# Side-chain replacements in a nanobody against reactive intermediate/imine deaminase

The target was reactive intermediate/imine deaminase.

Target sequence: MSTITDKKVVAASDAPPAVGPYSQGIRTGNFVYLAGQIPLVGDSGKLVDGGITEQTEQVIANIKALLASQGLDLGAVVKSTVFLYDMNDFAAMNAVYSKHFTAPYPARSTIQVARIPKDSLVEIEVVAVAA

Starting nanobody (both chains numbered sequentially): QVQLQESGGGSVQPGGSLTLSCAASGYTLDGYDVGWFRQAPGKENEGVAAIGPKGRYITYADSVKGRFTISRDNAKDTVYLRMNSLKPEDTAIYYCASKEFDFDYFGDAEYWGQGTQVTVSS

In silico complex, binder last:
């Protein structure tokens, strides 16, 4: 039985690149840990136009791109953490979230924070498990 | 040539108003935090106000809260500092600076203006 010491970078060219001392994601064994995703469009350095609905769609698209690099989809997600700039955006964020995630749902935390990078309205990080 | 240029400084009486402008050339401001800083004679540089790239994050020094307002117009690559109820202690050279905040905490571009003088005296 192998140890869990291997640590492989997860990257996708159609998701925003890492621009600092972090990876877009890390795979160790069957676990995939993704960096928190903000609604950047590709490598443009710019947020998608629009408000919470459009930003949540882009965040989930970025997550999907990273998972796809590992042969996974959102059904593999077991934990999500949603960071909101404004908790009053919860219902609109959740409407988008519920279009993309299906039962059995990930365990989820949703919290309001003081600031999100690039003045984003939403950031989501996930943990997924490969079969 | 990448640079920031302040304008709008001048002399006013106590209780007066001025609006400072900070215009970027050679790059766009829409991905940058922008801050206003000031240096009074014989004093260290102090932060006055800052605004995030989309205008959601705004902070003020305690000494100017309720009197100064920072705003931005990304279509014009310009940030403004509206200064009301000016006091003699607001006399200083005012600088704007921009910094890209994009997950890299080291070595990113930081641009400063040349400064504009604000003088508040009777």
């Amino acid at each position: 039985m192998s140890t869990i010491t291997d640590k492989k970078v997860v990257a996708a060219s159609d998701a925003p690149p890492a621009v600092g001392p972090y990876s877009q994601g890390i795979r160790t064994g069957n676990f995939v840990y993704l960096a928190g995703q903000i609604p950047l469009v590709g490598d443009s350095g710019k947020l998608v136009d629009g408000g919470i609905t459009e930003q949540t769609e882009q965040v989930i698209a970025n997550i999907k791109a990273l998972l796809a690099s590992q042969g996974l989809d959102l059904g593999a997600v077991v934990k999500s953490t949603v960071f909101l700039y404004d908790m009053n955006d919860f219902a609109a964020m959740n409407a988008v979230y519920s279009k993309h995630f299906t039962a059995p749902y990930p365990a989820r935390s949703t919290i309001q924070v003081a600031r999100i990078p690039k003045d984003s309205l939403v950031e989501i990080e996930v943990v997924a498990v490969a079969a | 040539q990448v640079q920031l240029q302040e304008s709008g400084g001048g002399s006013v009486q106590p209780g007066g108003s001025l609006t400072l402008s900070c215009a970027a050339s050679g790059y766009t401001l829409d991905g940058y935090d922008v801050g206003w800083f000031r240096q009074a004679p014989g004093k260290e540089n102090e932060g006055v106000a800052a605004i995030g790239p989309k205008g959601r994050y705004i902070t003020y020094a305690d000494s100017v809260k309720g009197r100064f307002t920072i705003s931005r117009d990304n279509a014009k690559d310009t940030v403004y500092l509206r200064m009301n109820s000016l006091k003699p202690e607001d006399t200083a050279i005012y600088y704007c600076a921009s910094k890209e905040f994009d997950f890299d905490y080291f070595g990113d571009a930081e641009y400063w203006g040349q400064g504009t003088q604000v003088t508040v005296s009777s």

All structures and binding effects here were computed rather than measured, and may be mistaken.

## 1. F101Y

In the starting nanobody, the first baseline, CDR3 residue F101 rested against target P117. With tyrosine there, the mutant ranked about level, and the baseline stayed. Y101 also reached target V19, but this extra contact brought no evident gain.

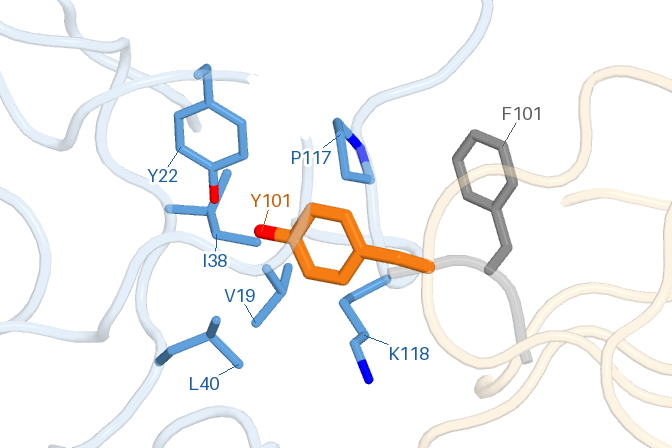
F101Y near target V19, P117 and K118, with the old side chain gray, the new one orange and target residues blue. The close-ups each come from a single predicted structure, whose polar contacts are dashed; the description keeps to bonds found in a majority of the models.

## 2. R56Y, Y57W and F103M

In CDR2, R56 lay against target Y85, D119 and L121, hydrogen-bonding to the first two, while Y57 leaned on target R115. In CDR3, F103 grazed target V19, G20 and P21.

The modelled interface improved, and this mutant became the baseline. Y56 kept the packing and backbone hydrogen bonds, losing only arginine's bond to the D119 backbone. W57 stayed against R115 and added a backbone hydrogen bond to D119, and M103 met target P117. Aromatic rings suit such ring and arginine surfaces, though no single replacement could be credited.

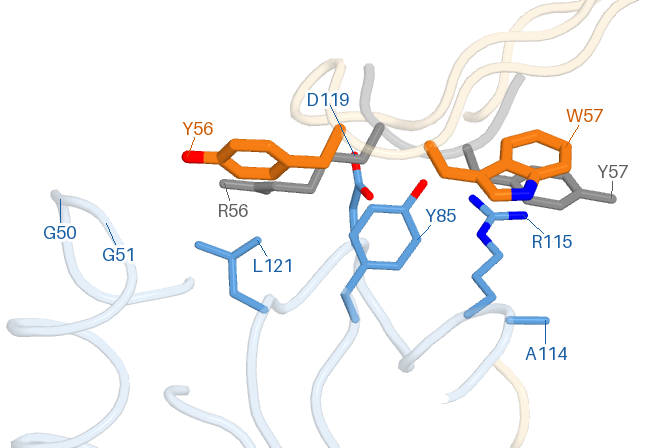
R56Y and Y57W beside target Y85, R115, D119 and L121.

## 3. D30E, Y56E and Y105P

CDR1 residue D30 had formed a salt bridge with target K46, Y56 covered target Y85, D119 and L121, and CDR3 residue Y105 had no stable partner.

The calculation strongly disfavored this mutant and found no reliable pose, so it was dropped. An acid beside target D119 was one plausible cause among the three changes.

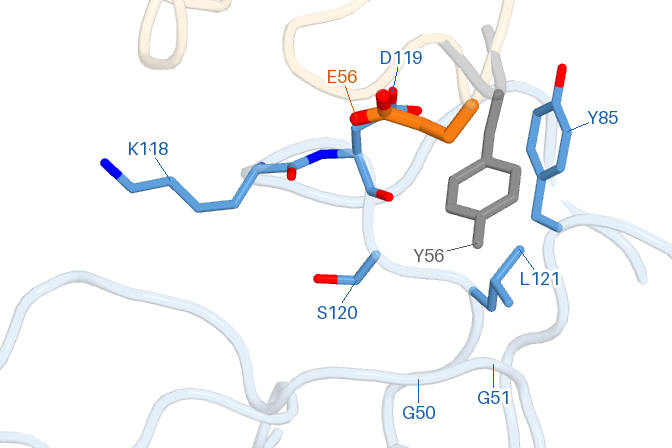
Y56E, overlaid on the baseline pose, near target Y85, D119 and L121.

## 4. P53S

CDR2 residue P53 sat against target D119. Serine ranked higher and was carried forward.

S53 made a backbone hydrogen bond to D119, perhaps because serine has the amide hydrogen that proline lacks. The pose also shifted: binder D102 met target P117 and hydrogen-bonded to the target K118 backbone, while the binder M103 backbone bonded to target R115.

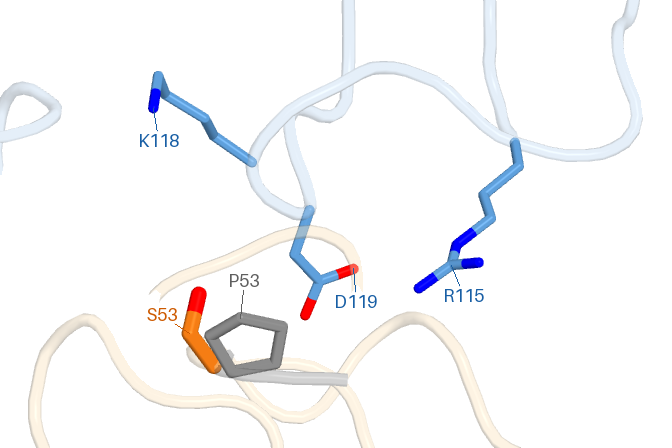
P53S beside target R115, K118 and D119.

## 5. G52D

CDR2 residue G52 only brushed target D119. Aspartate was expected to hurt severely, and the baseline stood. No dependable pose emerged, probably because a negative side chain was introduced close to another, where there may have been little room.

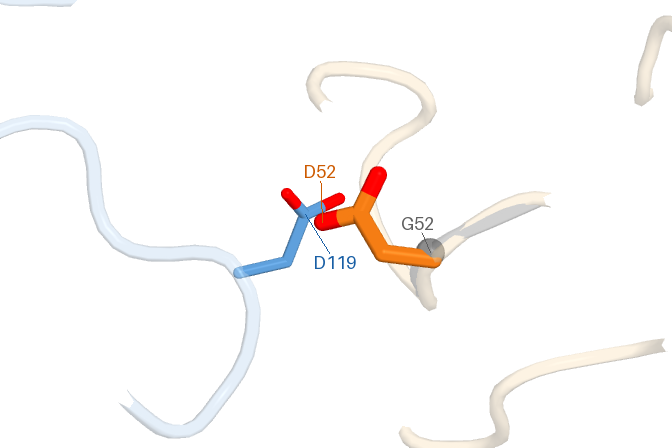
G52D, overlaid on the baseline pose, beside target D119.

## 6. S53E

Binder S53 held a backbone hydrogen bond to target D119. Glutamate left the ranking essentially unchanged and was not adopted.

E53 kept that bond and lay along target K118, forming a salt bridge, while binder W57 reached target Y85. However, the pose shifted and the CDR3 contacts gained with P53S disappeared. Gains and losses may have cancelled.

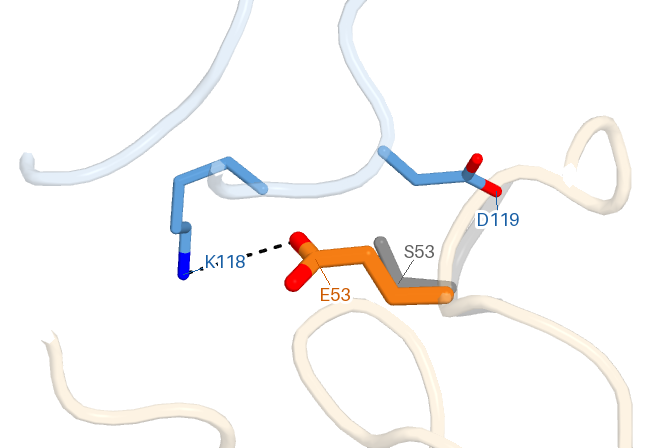
S53E beside target K118 and D119.

## 7. D33E

CDR1 residue D33 formed a salt bridge with target R115. Lengthening it to glutamate made the modelled interface deteriorate sharply, so aspartate stayed.

The bridge survived, and binder W57 and F101 gained contacts with target Y85 and P117, respectively. The contacts did not explain the drop, although the longer acid may have fitted less comfortably.

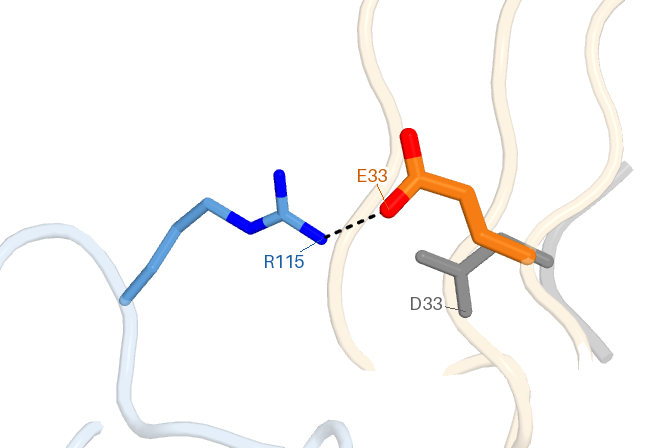
D33E beside target R115.

## 8. D33N, S53T and Y56F

Binder D33 paired with target R115, S53 bonded to target D119, and Y56 nestled against target Y85, D119 and L121.

Although each replacement was chemically modest, the mutant ranked far lower, lacked a credible pose and was discarded. Losing the charge that faced R115 was a likely contributor, but its effect was not isolated.

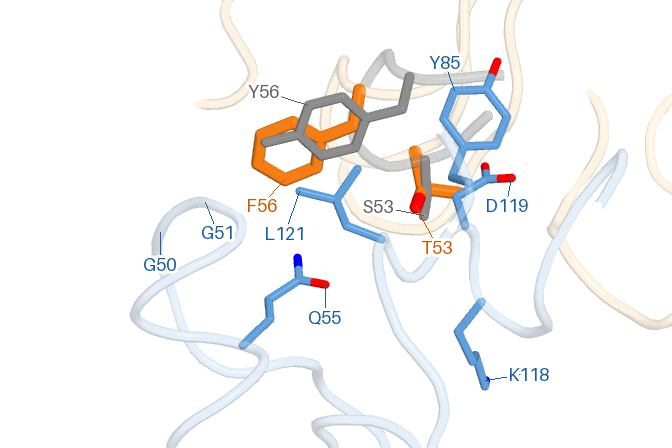
Y56F and S53T near target Y85, K118, D119 and L121.

## 9. Y56P, I58L and D102G

Binder Y56 made backbone hydrogen bonds to target Y85 and D119, and I58 in CDR2 skimmed Y85. Binder D102 touched target P117 and bonded to the K118 backbone.

The combination was expected to hurt badly and was set aside, with no trustworthy pose. Proline cannot donate a backbone hydrogen bond and glycine has no side chain to offer, so both loops may have lost their hold.

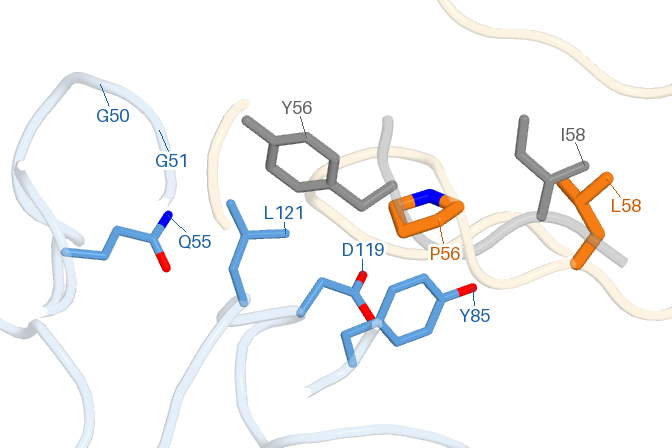
Y56P and I58L near target Y85, D119 and L121.

## 10. S53V, K54Y and Y56W

All three original CDR2 residues made backbone hydrogen bonds to target D119. K54 also lay against target L47, and Y56 against target Y85 and L121.

This mutant was heavily disfavored by the calculation, leaving the baseline in place. It could not be positioned reliably, possibly because branched and bulky side chains crowded the loop around D119.

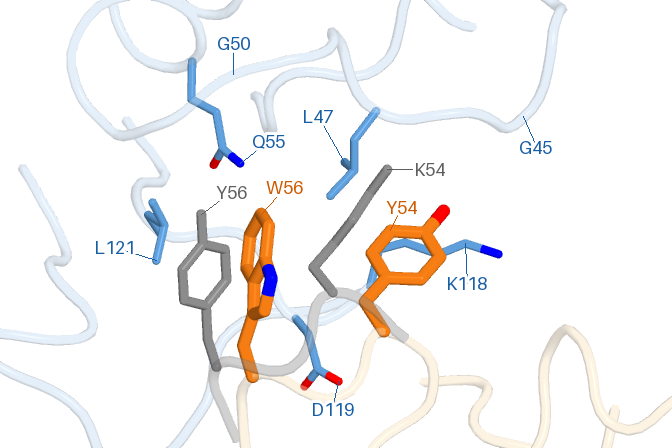
Y56W and K54Y near target L47, D119 and L121.

## 11. Y56R, F101L and D102N

Binder Y56 covered target Y85, D119 and L121. F101 now rested on target K118, and D102 engaged target P117 and the K118 backbone. The mutant ranked lower and was not kept.

R56 recovered its original contacts, L101 touched target V19 and K118, and binder G31 and E100 gained bonds to K118. Yet N102 only grazed target R115 and P117, and binder M103 lost its bond to R115. Those losses may have outweighed the gains.

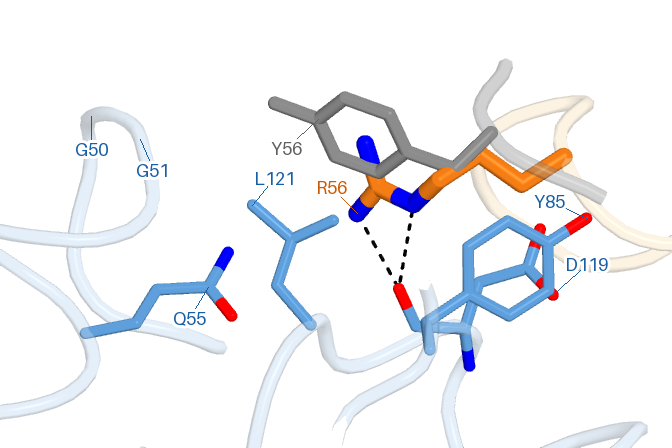
Y56R near target Y85, D119 and L121.

## 12. L29F, F101G and Y105F

Neither L29 in CDR1 nor Y105 in CDR3 had a lasting target contact, while F101 leaned on target K118. The calculation favored this mutant, which became the baseline.

G101 hardly reached K118, both new phenylalanines remained without steady partners, and binder D30 regained its salt bridge with target K46. The benefit may have come indirectly through loop shape, and could not be assigned to one replacement.

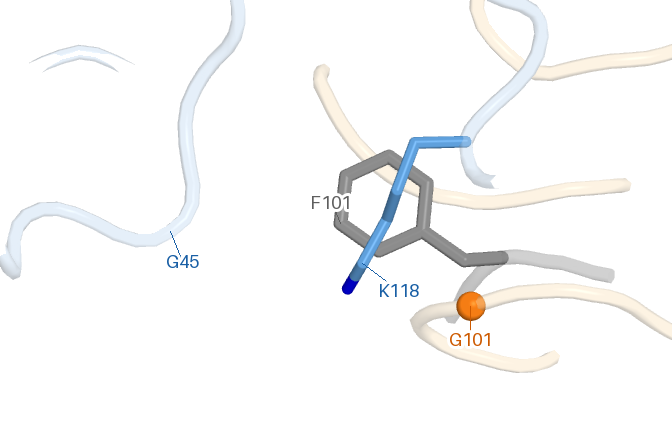
F101G near target G45 and K118.

## 13. D33S

Binder D33 still formed its salt bridge with target R115. With serine, the modelled interface deteriorated greatly and no convincing pose remained, so the baseline held. Serine removed the charge, whereas glutamate had altered the reach. Together, these results suggested that the site needed both aspartate's charge and its length.

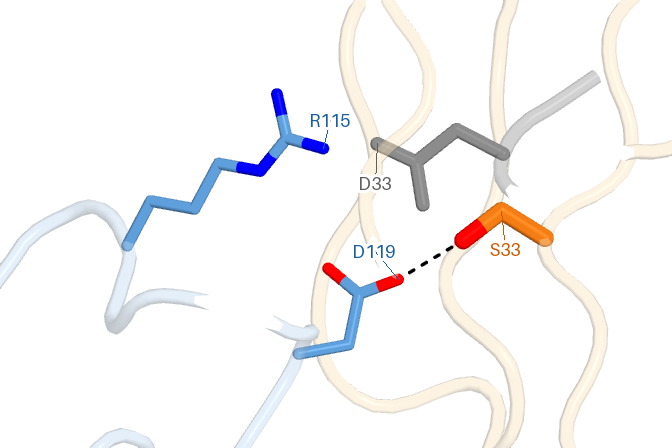
D33S near target R115 and D119.

## 14. G101D

Binder G101 made only glancing contact with target K118. Aspartate ranked lower and was not retained.

D101 pressed against K118 and formed a salt bridge, but binder D102 and M103 lost their contacts with target R115, P117 and K118. As with S53E, a new bridge to this lysine apparently came at the expense of existing CDR3 contacts.

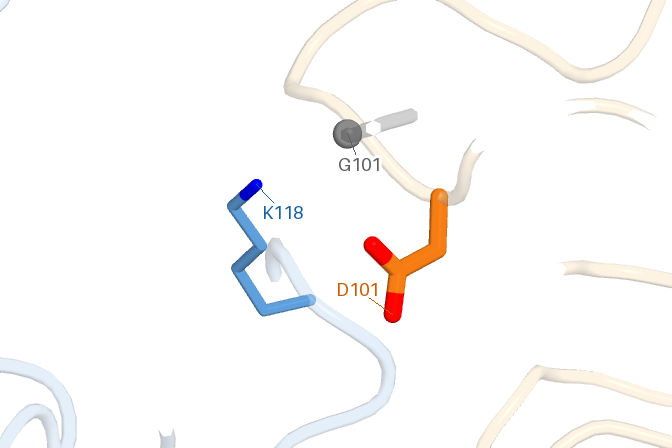
G101D beside target K118.

## 15. Y56D

Binder Y56 lay across target Y85, D119 and L121. Aspartate was strongly disfavored by the calculation, gave no reliable pose and was dropped. Both tyrosine and arginine had covered this patch, whereas a short acid probably covered little and repelled D119.

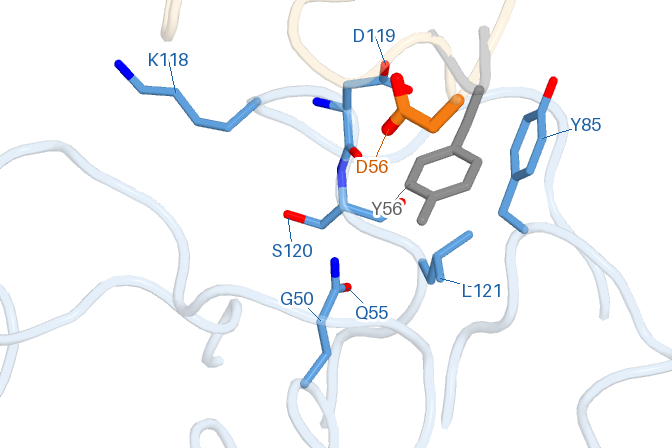
Y56D, overlaid on the baseline pose, near target Y85, D119 and L121.

## 16. S53R

Binder S53 contributed its backbone hydrogen bond to target D119. Arginine was expected to help, and the mutant became the baseline.

R53 kept the bond and lay along target K118 despite their like charges. Glutamate had reached the same lysine, but arginine did so without giving up the CDR3 hydrogen bonds. The added packing, and perhaps the nearby negative D119, may have offset the repulsion.

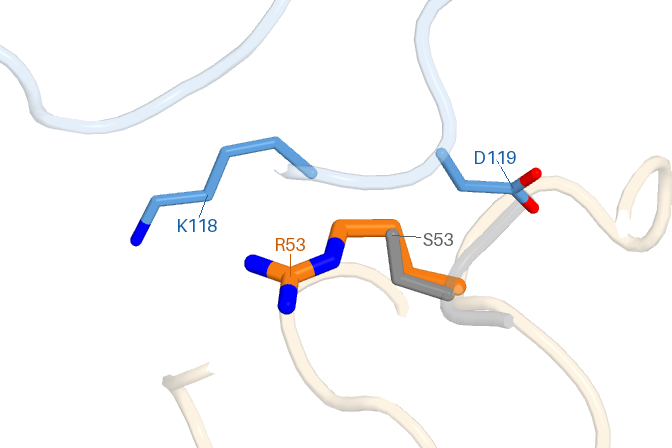
S53R beside target K118 and D119.

## 17. R53Y, K54T and G55K

These consecutive CDR2 residues each made a backbone hydrogen bond to target D119, with R53 also against target K118 and K54 against target L47.

The mutant ranked much lower, had no dependable pose and was discarded. Glycine permits backbone angles that lysine tolerates poorly, so the turn may have been distorted, though the other replacements could also have been responsible.

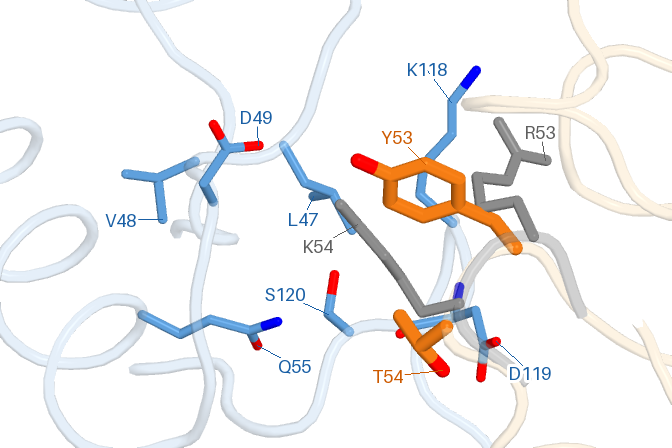
K54T and R53Y, overlaid on the baseline pose, near target L47, K118 and D119.

## The resulting design and the target's preferences

The best design was mutant 16, which carried L29F, P53R, R56Y, Y57W, F101G, F103M and Y105F. It ranked far above the start, with a confidently predicted interface.

Final sequence: QVQLQESGGGSVQPGGSLTLSCAASGYTFDGYDVGWFRQAPGKENEGVAAIGRKGYWITYADSVKGRFTISRDNAKDTVYLRMNSLKPEDTAIYYCASKEGDMDFFGDAEYWGQGTQVTVSS

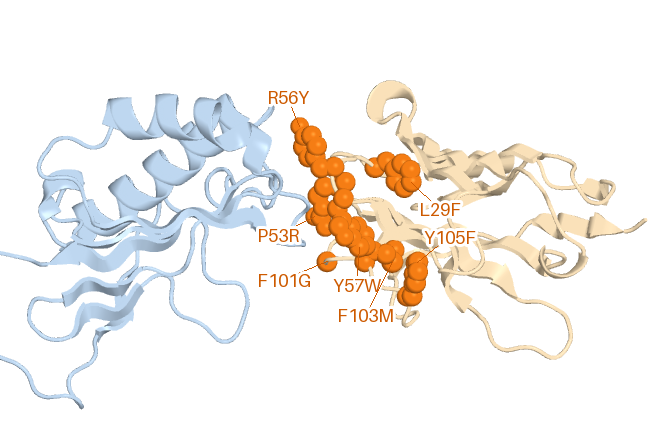
The whole final complex, with the target pale blue, the binder pale orange and side chains that differ from the start as orange spheres.

The predictions favored a binder built around the target loop from R115 to L121. Binder residues 53 to 57 all made backbone hydrogen bonds to target D119, so the shape of CDR2 appeared central. The preferred loop had glycine at 52, arginine at 53 along target K118, and a large side chain at 56, with tyrosine covering target Y85 and L121. K54 against target L47, G55 and W57 against target R115 completed it, although these were never varied alone.

Outside CDR2, the calculation favored aspartate specifically at binder position 33, paired with target R115. It also favored designs in which binder D102 bonded to the target K118 backbone and the M103 backbone bonded to R115. Position 101 needed no large side chain.

The predictions argued against acids at binder positions 52 and 56, against lengthening or neutralizing D33, and against trading the CDR3 hydrogen bonds for a salt bridge to target K118.